Mutating a nanobody against a prophage protein

A methionine, with its flexible, sulfur-bearing side chain, lay among the aromatic, aliphatic and charged residues of a mostly helical site on a prophage protein from the Klebsiella/Raoultella group. This protein was the target for a 117-residue nanobody. All structures and binding effects described here were predicted by computation, and none was measured.

Target sequence: MNTEYFNGLKAGFKGAPLDAENAIFPVVDMINAASFLLRTAGRHETGMILLEIAEEYASLVAENINRGDTEAHDE

Starting nanobody: QVQLVESGGGLVQAGGSLRLSCAASGIIFDLYLMAWYRQDPGKQRALVARILLAGNAEYDDSVKGRFTISRDNAKNTVHLQMNSLKPEDTAVYYCNAKSAVSDDEYWGQGTQVTVSS

Backbone model:
Amino acid sequence: MNTEYFNGLKAGFKGAPLDAENAIFPVVDMINAASFLLRTAGRHETGMILLEIAEEYASLVAENINRGDTEAHDE
Amino acid sequence: QVQLVESGGGLVQAGGSLRLSCAASGIIFDLYLMAWYRQDPGKQRALVARILLAGNAEYDDSVKGRFTISRDNAKNTVHLQMNSLKPEDTAVYYCNAKSAVSDDEYWGQGTQVTVSS
């Protein structure tokens, strides 16, 4: 992930935890909710949006862990 | 415009039950974590119960086994079933909606719950 894209994702998820211990719970919750919506008539598009957001957030968290950078001074 | 409208509060005797309801409008309800907070006079609001997007619930220890939070995403409502009420449950209860995907957070106006001995 290049640095410009990484910084764009961080800005889009401002206020969300970026450490694995805290971020895993909202990721799991979003995936479970998206799975339900994708199986529900009239809710498929919302389910796809939520799944895409979950994927972007999980990718941000994974990249943040790889960079070893969770301090506020890096923003 | 976003609105959270609470109902179901009131006066009840100890050991009784109440069901609080919160109707949400102006949001995509499926994307919001929903919660009930309480406020005692002169204190900060305290979390009572939270329900996650997929329906898992979290409770303050003082209400576990007595209160049940639930959500109905088809009706854009969240409920708090309050059983075995005690005088210490007396407070103003607030509905809270917090976006899973942004910083957005909204509060209702509150509903009074009074539990008499």
């Amino acid at each position: 992930m290049n640095t410009e894209y990484f910084n764009g994702l961080k800005a889009g998820f401002k206020g969300a935890p970026l450490d694995a211990e805290n971020a895993i719970f909202p990721v799991v919750d979003m995936i479970n909710a998206a799975s339900f919506l994708l199986r529900t008539a009239g809710r498929h598009e919302t389910g796809m949006i939520l799944l895409e957001i979950a994927e972007e957030y999980a990718s941000l968290v994974a990249e943040n862990i790889n960079r070893g950078d969770t301090e506020a001074h890096d923003e | 415009q976003v609105q959270l409208v609470e109902s179901g509060g009131g006066l009840v005797q100890a050991g009784g039950s109440l069901r609080l309801s919160c109707a949400a409008s102006g949001i995509i309800f499926d994307l919001y974590l929903m919660a009930w907070y309480r406020q005692d006079p002169g204190k900060q609001r305290a979390l009572v119960a939270r329900i996650l997007l997929a329906g898992n619930a979290e409770y303050d220890d003082s209400v576990k086994g007595r209160f049940t939070i639930s959500r109905d995403n088809a009706k854009n409502t969240v409920h708090l079933q309050m059983n075995s009420l005690k005088p210490e449950d007396t407070a103003v209860y607030y509905c809270n909606a917090k976006s899973a995907v942004s910083d957005d957070e909204y509060w209702g106006q509150g509903t009074q719950v009074t539990v008499s001995s």

Residues were numbered sequentially along each chain, without an antibody numbering scheme. Mutations fell in the binder's three binding loops, CDR1 to CDR3, and each mutant was compared with the parent sequence, meaning the best design up to that point.

The first mutant carried I28V/L31R/D103E, and its predicted binding worsened. It shortened one hydrophobic side chain in CDR1, made another positive and lengthened an acid in CDR3. Neither it nor the starting nanobody could be placed reliably on the target, so no contacts explained the loss.

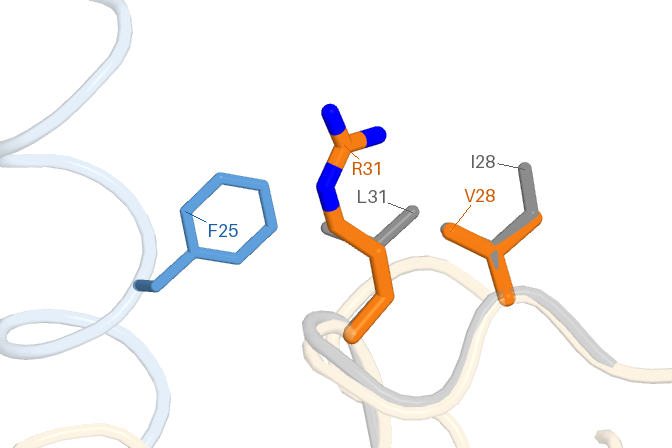
Binder L31R and I28V near target F25, with the old binder laid onto the new pose, old side chains in gray, new ones in orange and target residues in blue. Dashes in these pictures mark polar contacts in a single prediction; the description keeps to bonds found in a majority of the models.

Carrying A54Y/A57T, the binder formed a weaker modelled interaction than the parent sequence did. Two CDR2 alanines became larger residues bearing hydroxyl groups, and the binding geometry stayed uncertain.

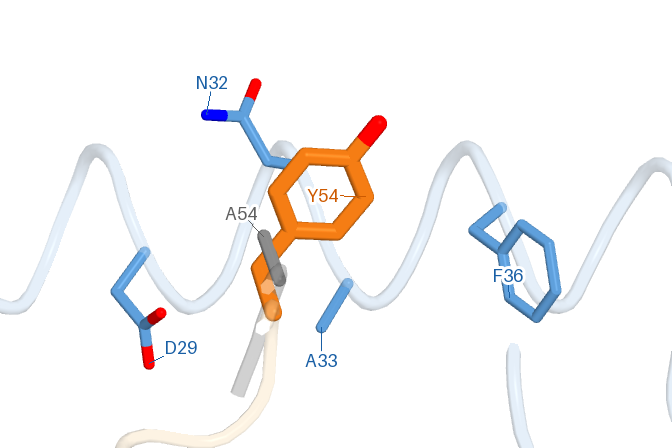
Binder A54Y with target D29, N32, A33 and F36.

Compared with the parent sequence, the L52Y/A54K/D103W mutant showed a loss of predicted affinity. Aromatic rings in CDR2 and CDR3 offered more surface to bury and the net charge became more positive, but no dependable pose emerged.

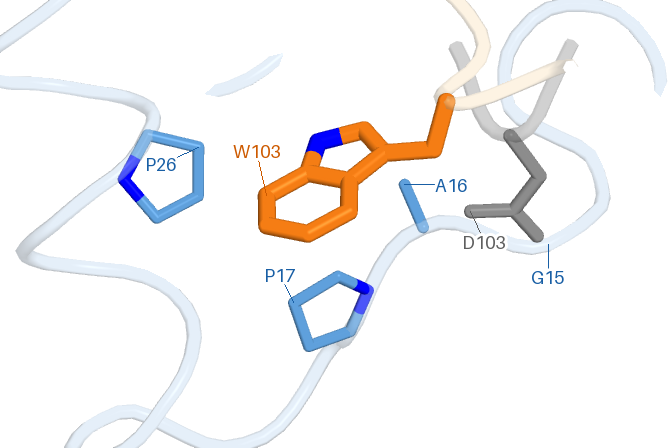
Binder D103W with target G15, A16, P17 and P26, the old binder laid onto the new pose.

With L31V/L53G, affinity was expected to decrease. Both mutations took away hydrophobic bulk, in CDR1 and CDR2 respectively, though what either leucine had touched was unclear.

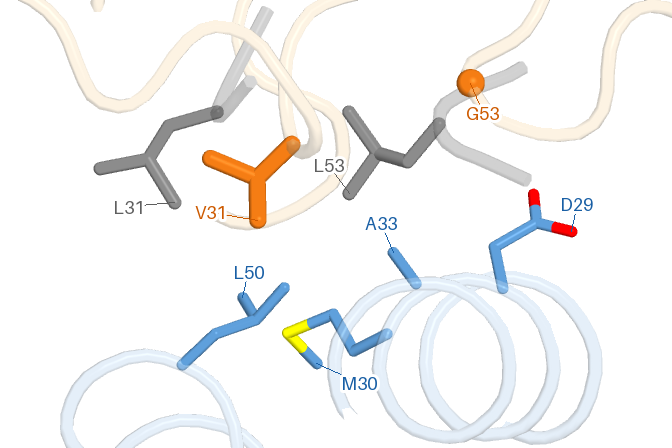
Binder L53G and L31V with target D29, M30, A33 and L50.

L31D/L53I rendered the binder less potent in the prediction. The same two leucines became an acid and a differently branched isomer, again without a trustworthy structure to interpret.

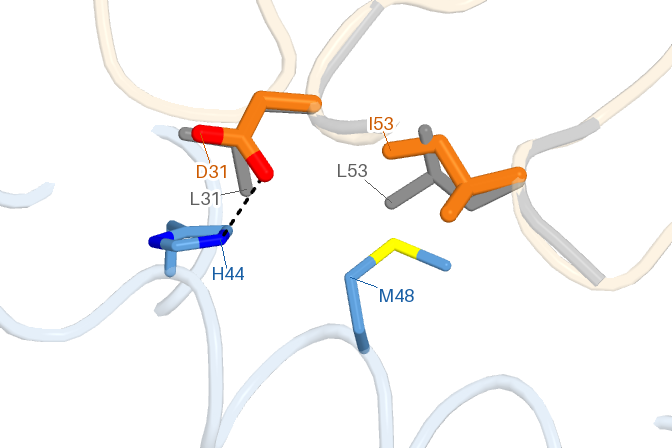
Binder L53I and L31D with target H44 and M48, the old binder laid onto the new pose.

On its own, A54Y lowered computed binding. This CDR2 tyrosine was thus unhelpful in the starting sequence with or without A57T, and the binder's placement remained unresolved.

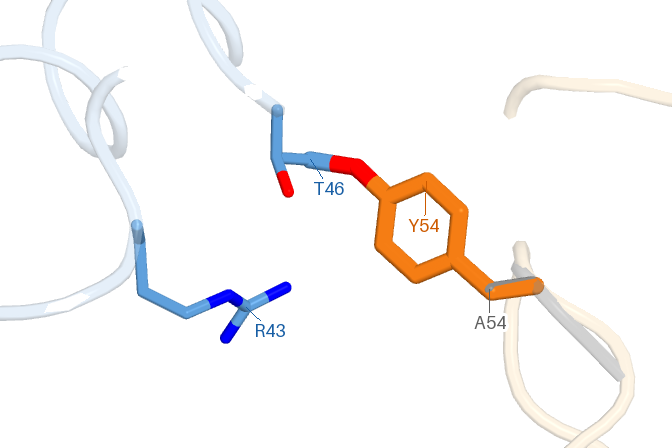
Binder A54Y with target R43 and T46, the old binder laid onto the new pose.

Next came L53V, and predicted binding worsened. Valine kept this CDR2 position hydrophobic but shortened its reach, and there were no reliable contacts to show why that mattered.

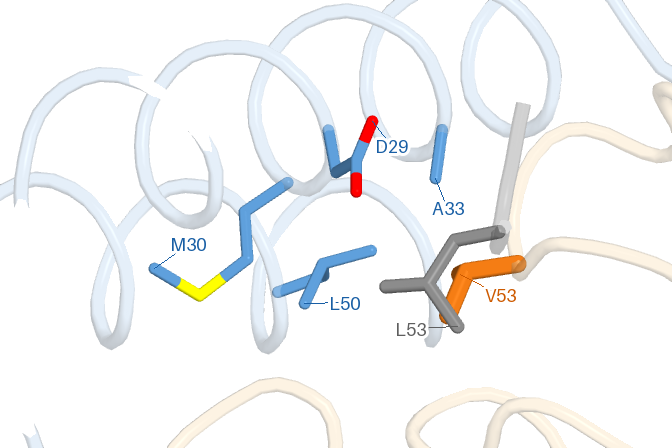
Binder L53V with target D29, M30, A33 and L50.

Carrying D103L, the binder made a weaker predicted interaction. Exchanging a CDR3 acid for a hydrophobic residue did not settle the pose, and the starting nanobody remained the parent sequence.

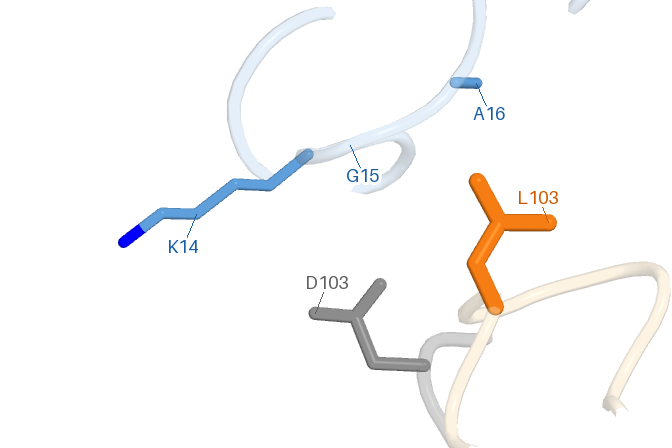
Binder D103L with target K14, G15 and A16.

Against that parent, the I28D/A100V mutant showed a large gain in predicted affinity and became the parent sequence. The binder now had a well-defined pose, in which D28 of CDR1 formed a salt bridge with target R43 and V100 of CDR3 grazed target L50 and I53. Pairing opposite charges may have helped orient the binder, but the two mutations arrived together and neither could be credited alone.

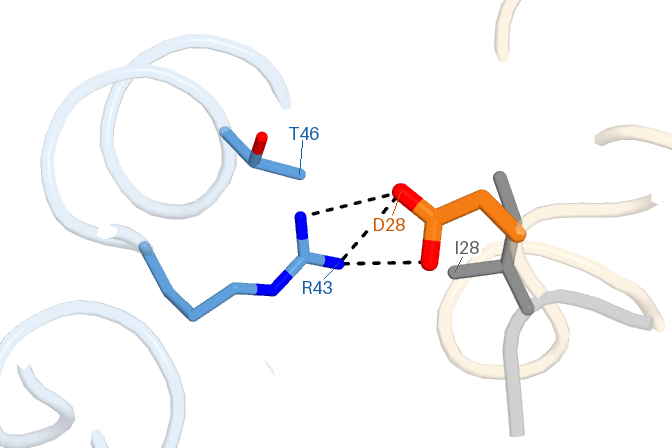
Binder I28D with target R43 and T46.

With G55N, affinity was expected to fall. This CDR2 position kept its backbone hydrogen bond to target D29. Elsewhere, binder L33 and L52 gained packing against target G12 and F13 respectively, and binder E58 formed a salt bridge with target K14. However, binder L53 lost its packing against target A33, as did binder A54 against target D29. Glycine permits unusually varied backbone shapes, so replacing it may have disturbed the loop more than the new contacts could repay.

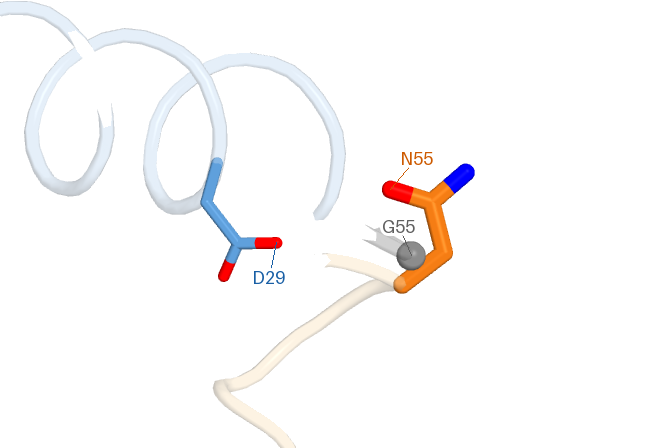
Binder G55N with target D29.

D30L/V100I made the binder far less potent in the model, and its pose became uncertain. In the parent sequence, D30 of CDR1 had rested against target L37 and formed a salt bridge with target R43, which leucine could not do. That lost charge was a plausible cause, although extra bulk at binder position 100, beside target L50 and I53, could also have contributed.

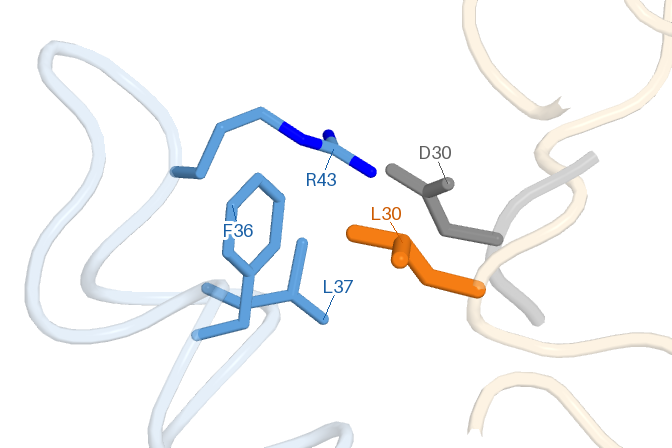
Binder D30L with target F36, L37 and R43, the mutant laid onto the earlier design's pose.

Here A54Y/A57T/V100P raised predicted binding, and all three mutations entered the parent sequence. Binder A54 had packed against target D29 and A33; Y54 kept the backbone hydrogen bond to D29 and lay against target N32, A33 and F36. P100 exchanged the valine's glancing contacts for packing against target M30, while T57, like the alanine before it, made no lasting contact.

The pose also shifted. Binder D30 gained contact with target T46, and binder L53 with target D29 and M30. The salt bridge from binder D28 to target R43 disappeared, along with the packing of binder L31 on target T46 and binder L52 on target P26. Since A54Y/A57T had hurt the starting sequence, its value apparently depended on context, perhaps on an established pose or on the accompanying proline.

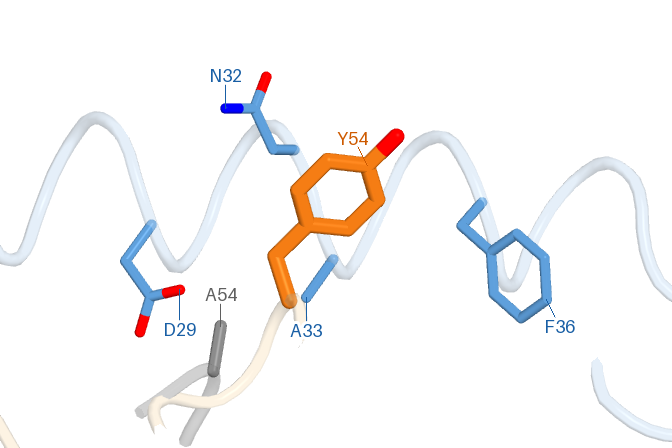
Binder A54Y with target D29, N32, A33 and F36.

The next mutation was S102R, which improved predicted binding and was carried forward. The CDR3 serine had only brushed target G12 and K14, whereas arginine packed against target F13 and I53 and formed a salt bridge with target E56. A long hydrocarbon stem ending in a positive charge seemed well suited to a hydrophobic patch bordered by an acid. Binder D28 also gained a hydrogen bond to target T46, binder L31 regained that threonine, and binder V101 reached target A16. Binder D103 lost its backbone hydrogen bond and packing with target K14.

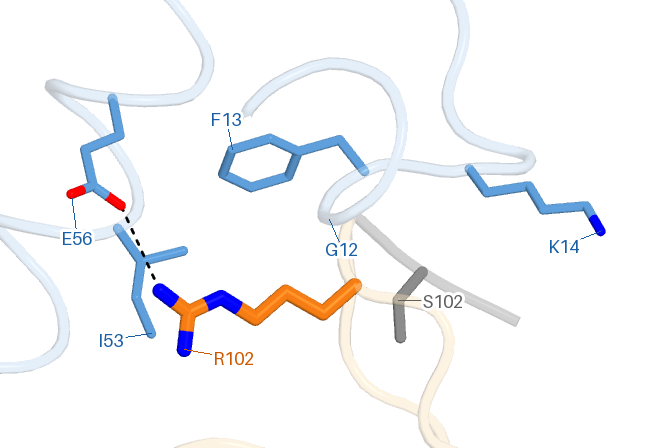
Binder S102R with target G12, F13, K14, I53 and E56.

Carrying Y54N, the binder formed a weaker modelled interaction than the new parent sequence. Asparagine retained the backbone hydrogen bond to target D29 and added a further bond to it, but gave up the packing against target N32, A33 and F36. In this pose, the broad ring appeared to be worth more than the added polar contact.

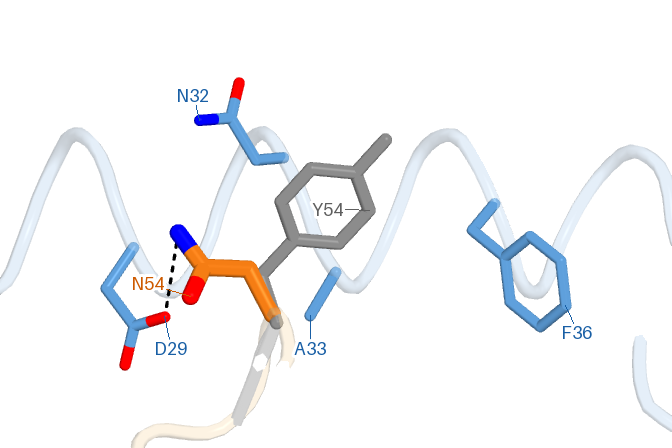
Binder Y54N with target D29, N32, A33 and F36.

Relative to the parent sequence, the V101F mutant showed a large loss of predicted affinity. V101 of CDR3 had nestled among target F13, A16, P26, M30 and Y57, and with phenylalanine the binder could no longer be placed reliably. Both side chains are hydrophobic, so the ring was probably too large for the pocket.

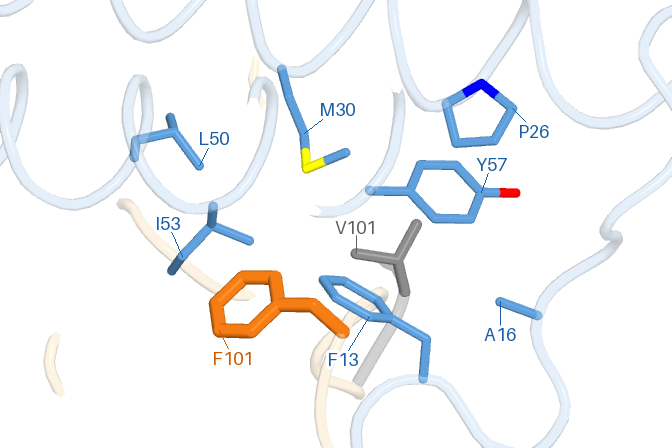
Binder V101F with target F13, A16, P26, M30, L50, I53 and Y57.

With Y54D, affinity was expected to decrease. Aspartate kept the backbone hydrogen bond, packed against target D29 and N32 and hydrogen-bonded to N32, but it left target A33 and F36 and brought a negative charge close to D29. Binder D28 also lost its bond to target T46, and binder R102 its packing on target I53. Repulsion may have contributed, though the loss of ring packing was what this mutant shared with Y54N.

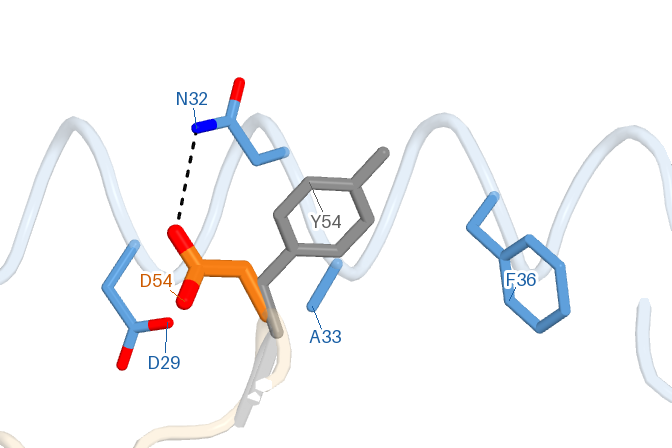
Binder Y54D with target D29, N32, A33 and F36.

L52D/R102K rendered the binder far less potent in the prediction, leaving no clear binding geometry. Binder L52 had leaned on target D29, where an acid would likely be repelled. Lysine preserved the charge at binder position 102 but might not have reproduced arginine's fit against target F13, I53 and E56. The two effects could not be separated.

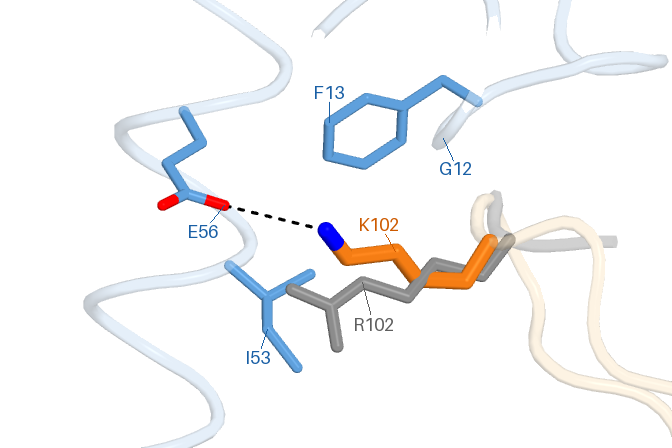
Binder R102K with target G12, F13, I53 and E56.

Here L31D/V101K sharply lowered computed binding, and the pose became unreliable. Binder L31 had lain against target T46, I49 and L50, while V101 had occupied the pocket lined by target F13, M30 and Y57. Burying a charge means stripping away its water, so either mutation could have been costly on these largely nonpolar surfaces.

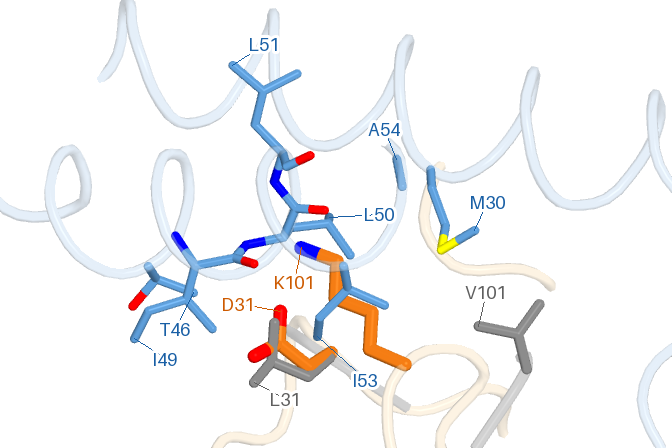
Binder V101K and L31D with target M30, T46, I49, L50 and I53, the mutant laid onto the earlier design's pose.

For L53W, the predicted consequence was much worse binding. L53 of CDR2 had made a backbone hydrogen bond to target D29 and packed against target D29, M30 and L50. No dependable pose remained with tryptophan, suggesting that its large, rigid rings did not fit where leucine had.

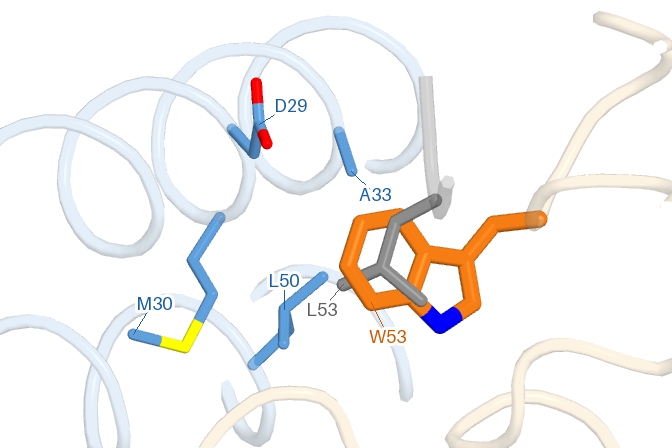
Binder L53W with target D29, M30, A33 and L50.

The best design overall was the parent sequence established by S102R. It differed from the start by I28D/A54Y/A57T/A100P/S102R, with far better predicted binding and a confidently modelled interface.

Final nanobody: QVQLVESGGGLVQAGGSLRLSCAASGIDFDLYLMAWYRQDPGKQRALVARILLYGNTEYDDSVKGRFTISRDNAKNTVHLQMNSLKPEDTAVYYCNAKSPVRDDEYWGQGTQVTVSS

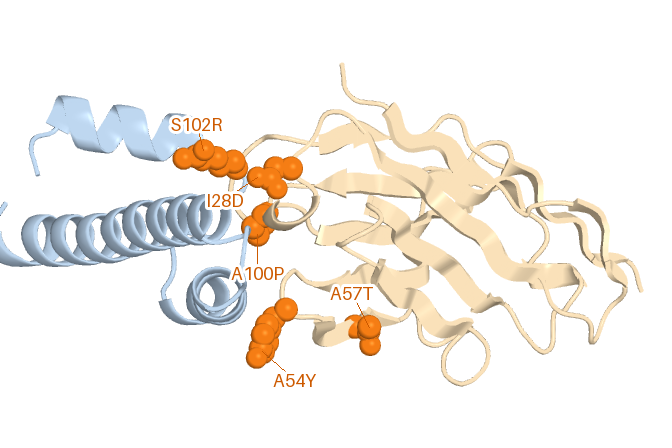
The whole final complex, with the target in pale blue, the binder in pale orange and side chains that differ from the start as orange spheres.

The predictions favored a binder that used all three loops, with closely fitted hydrophobic residues flanked by complementary charges. In CDR1, that meant aspartates at 28 and 30, meeting target T46 and R43 respectively, and leucine at 31 against target T46, I49 and L50. In CDR2, it meant leucines at 52 and 53, tyrosine at 54 across target N32, A33 and F36, and glycine at 55, with the loop's backbone hydrogen-bonded to target D29. In CDR3, it meant proline at 100 against target M30, a compact valine at 101 in the neighboring pocket, and arginine at 102 reaching target E56. Binder T57 was carried along without evidence of a benefit of its own.

The predictions disfavored large aromatic rings at binder positions 53 and 101, asparagine at 55, and small polar replacements for Y54. Less certainly, because these mutations came in pairs, they also argued against removing the binder's acid at 30, adding one at 52, exchanging R102 for lysine, or placing charges at 31 and 101.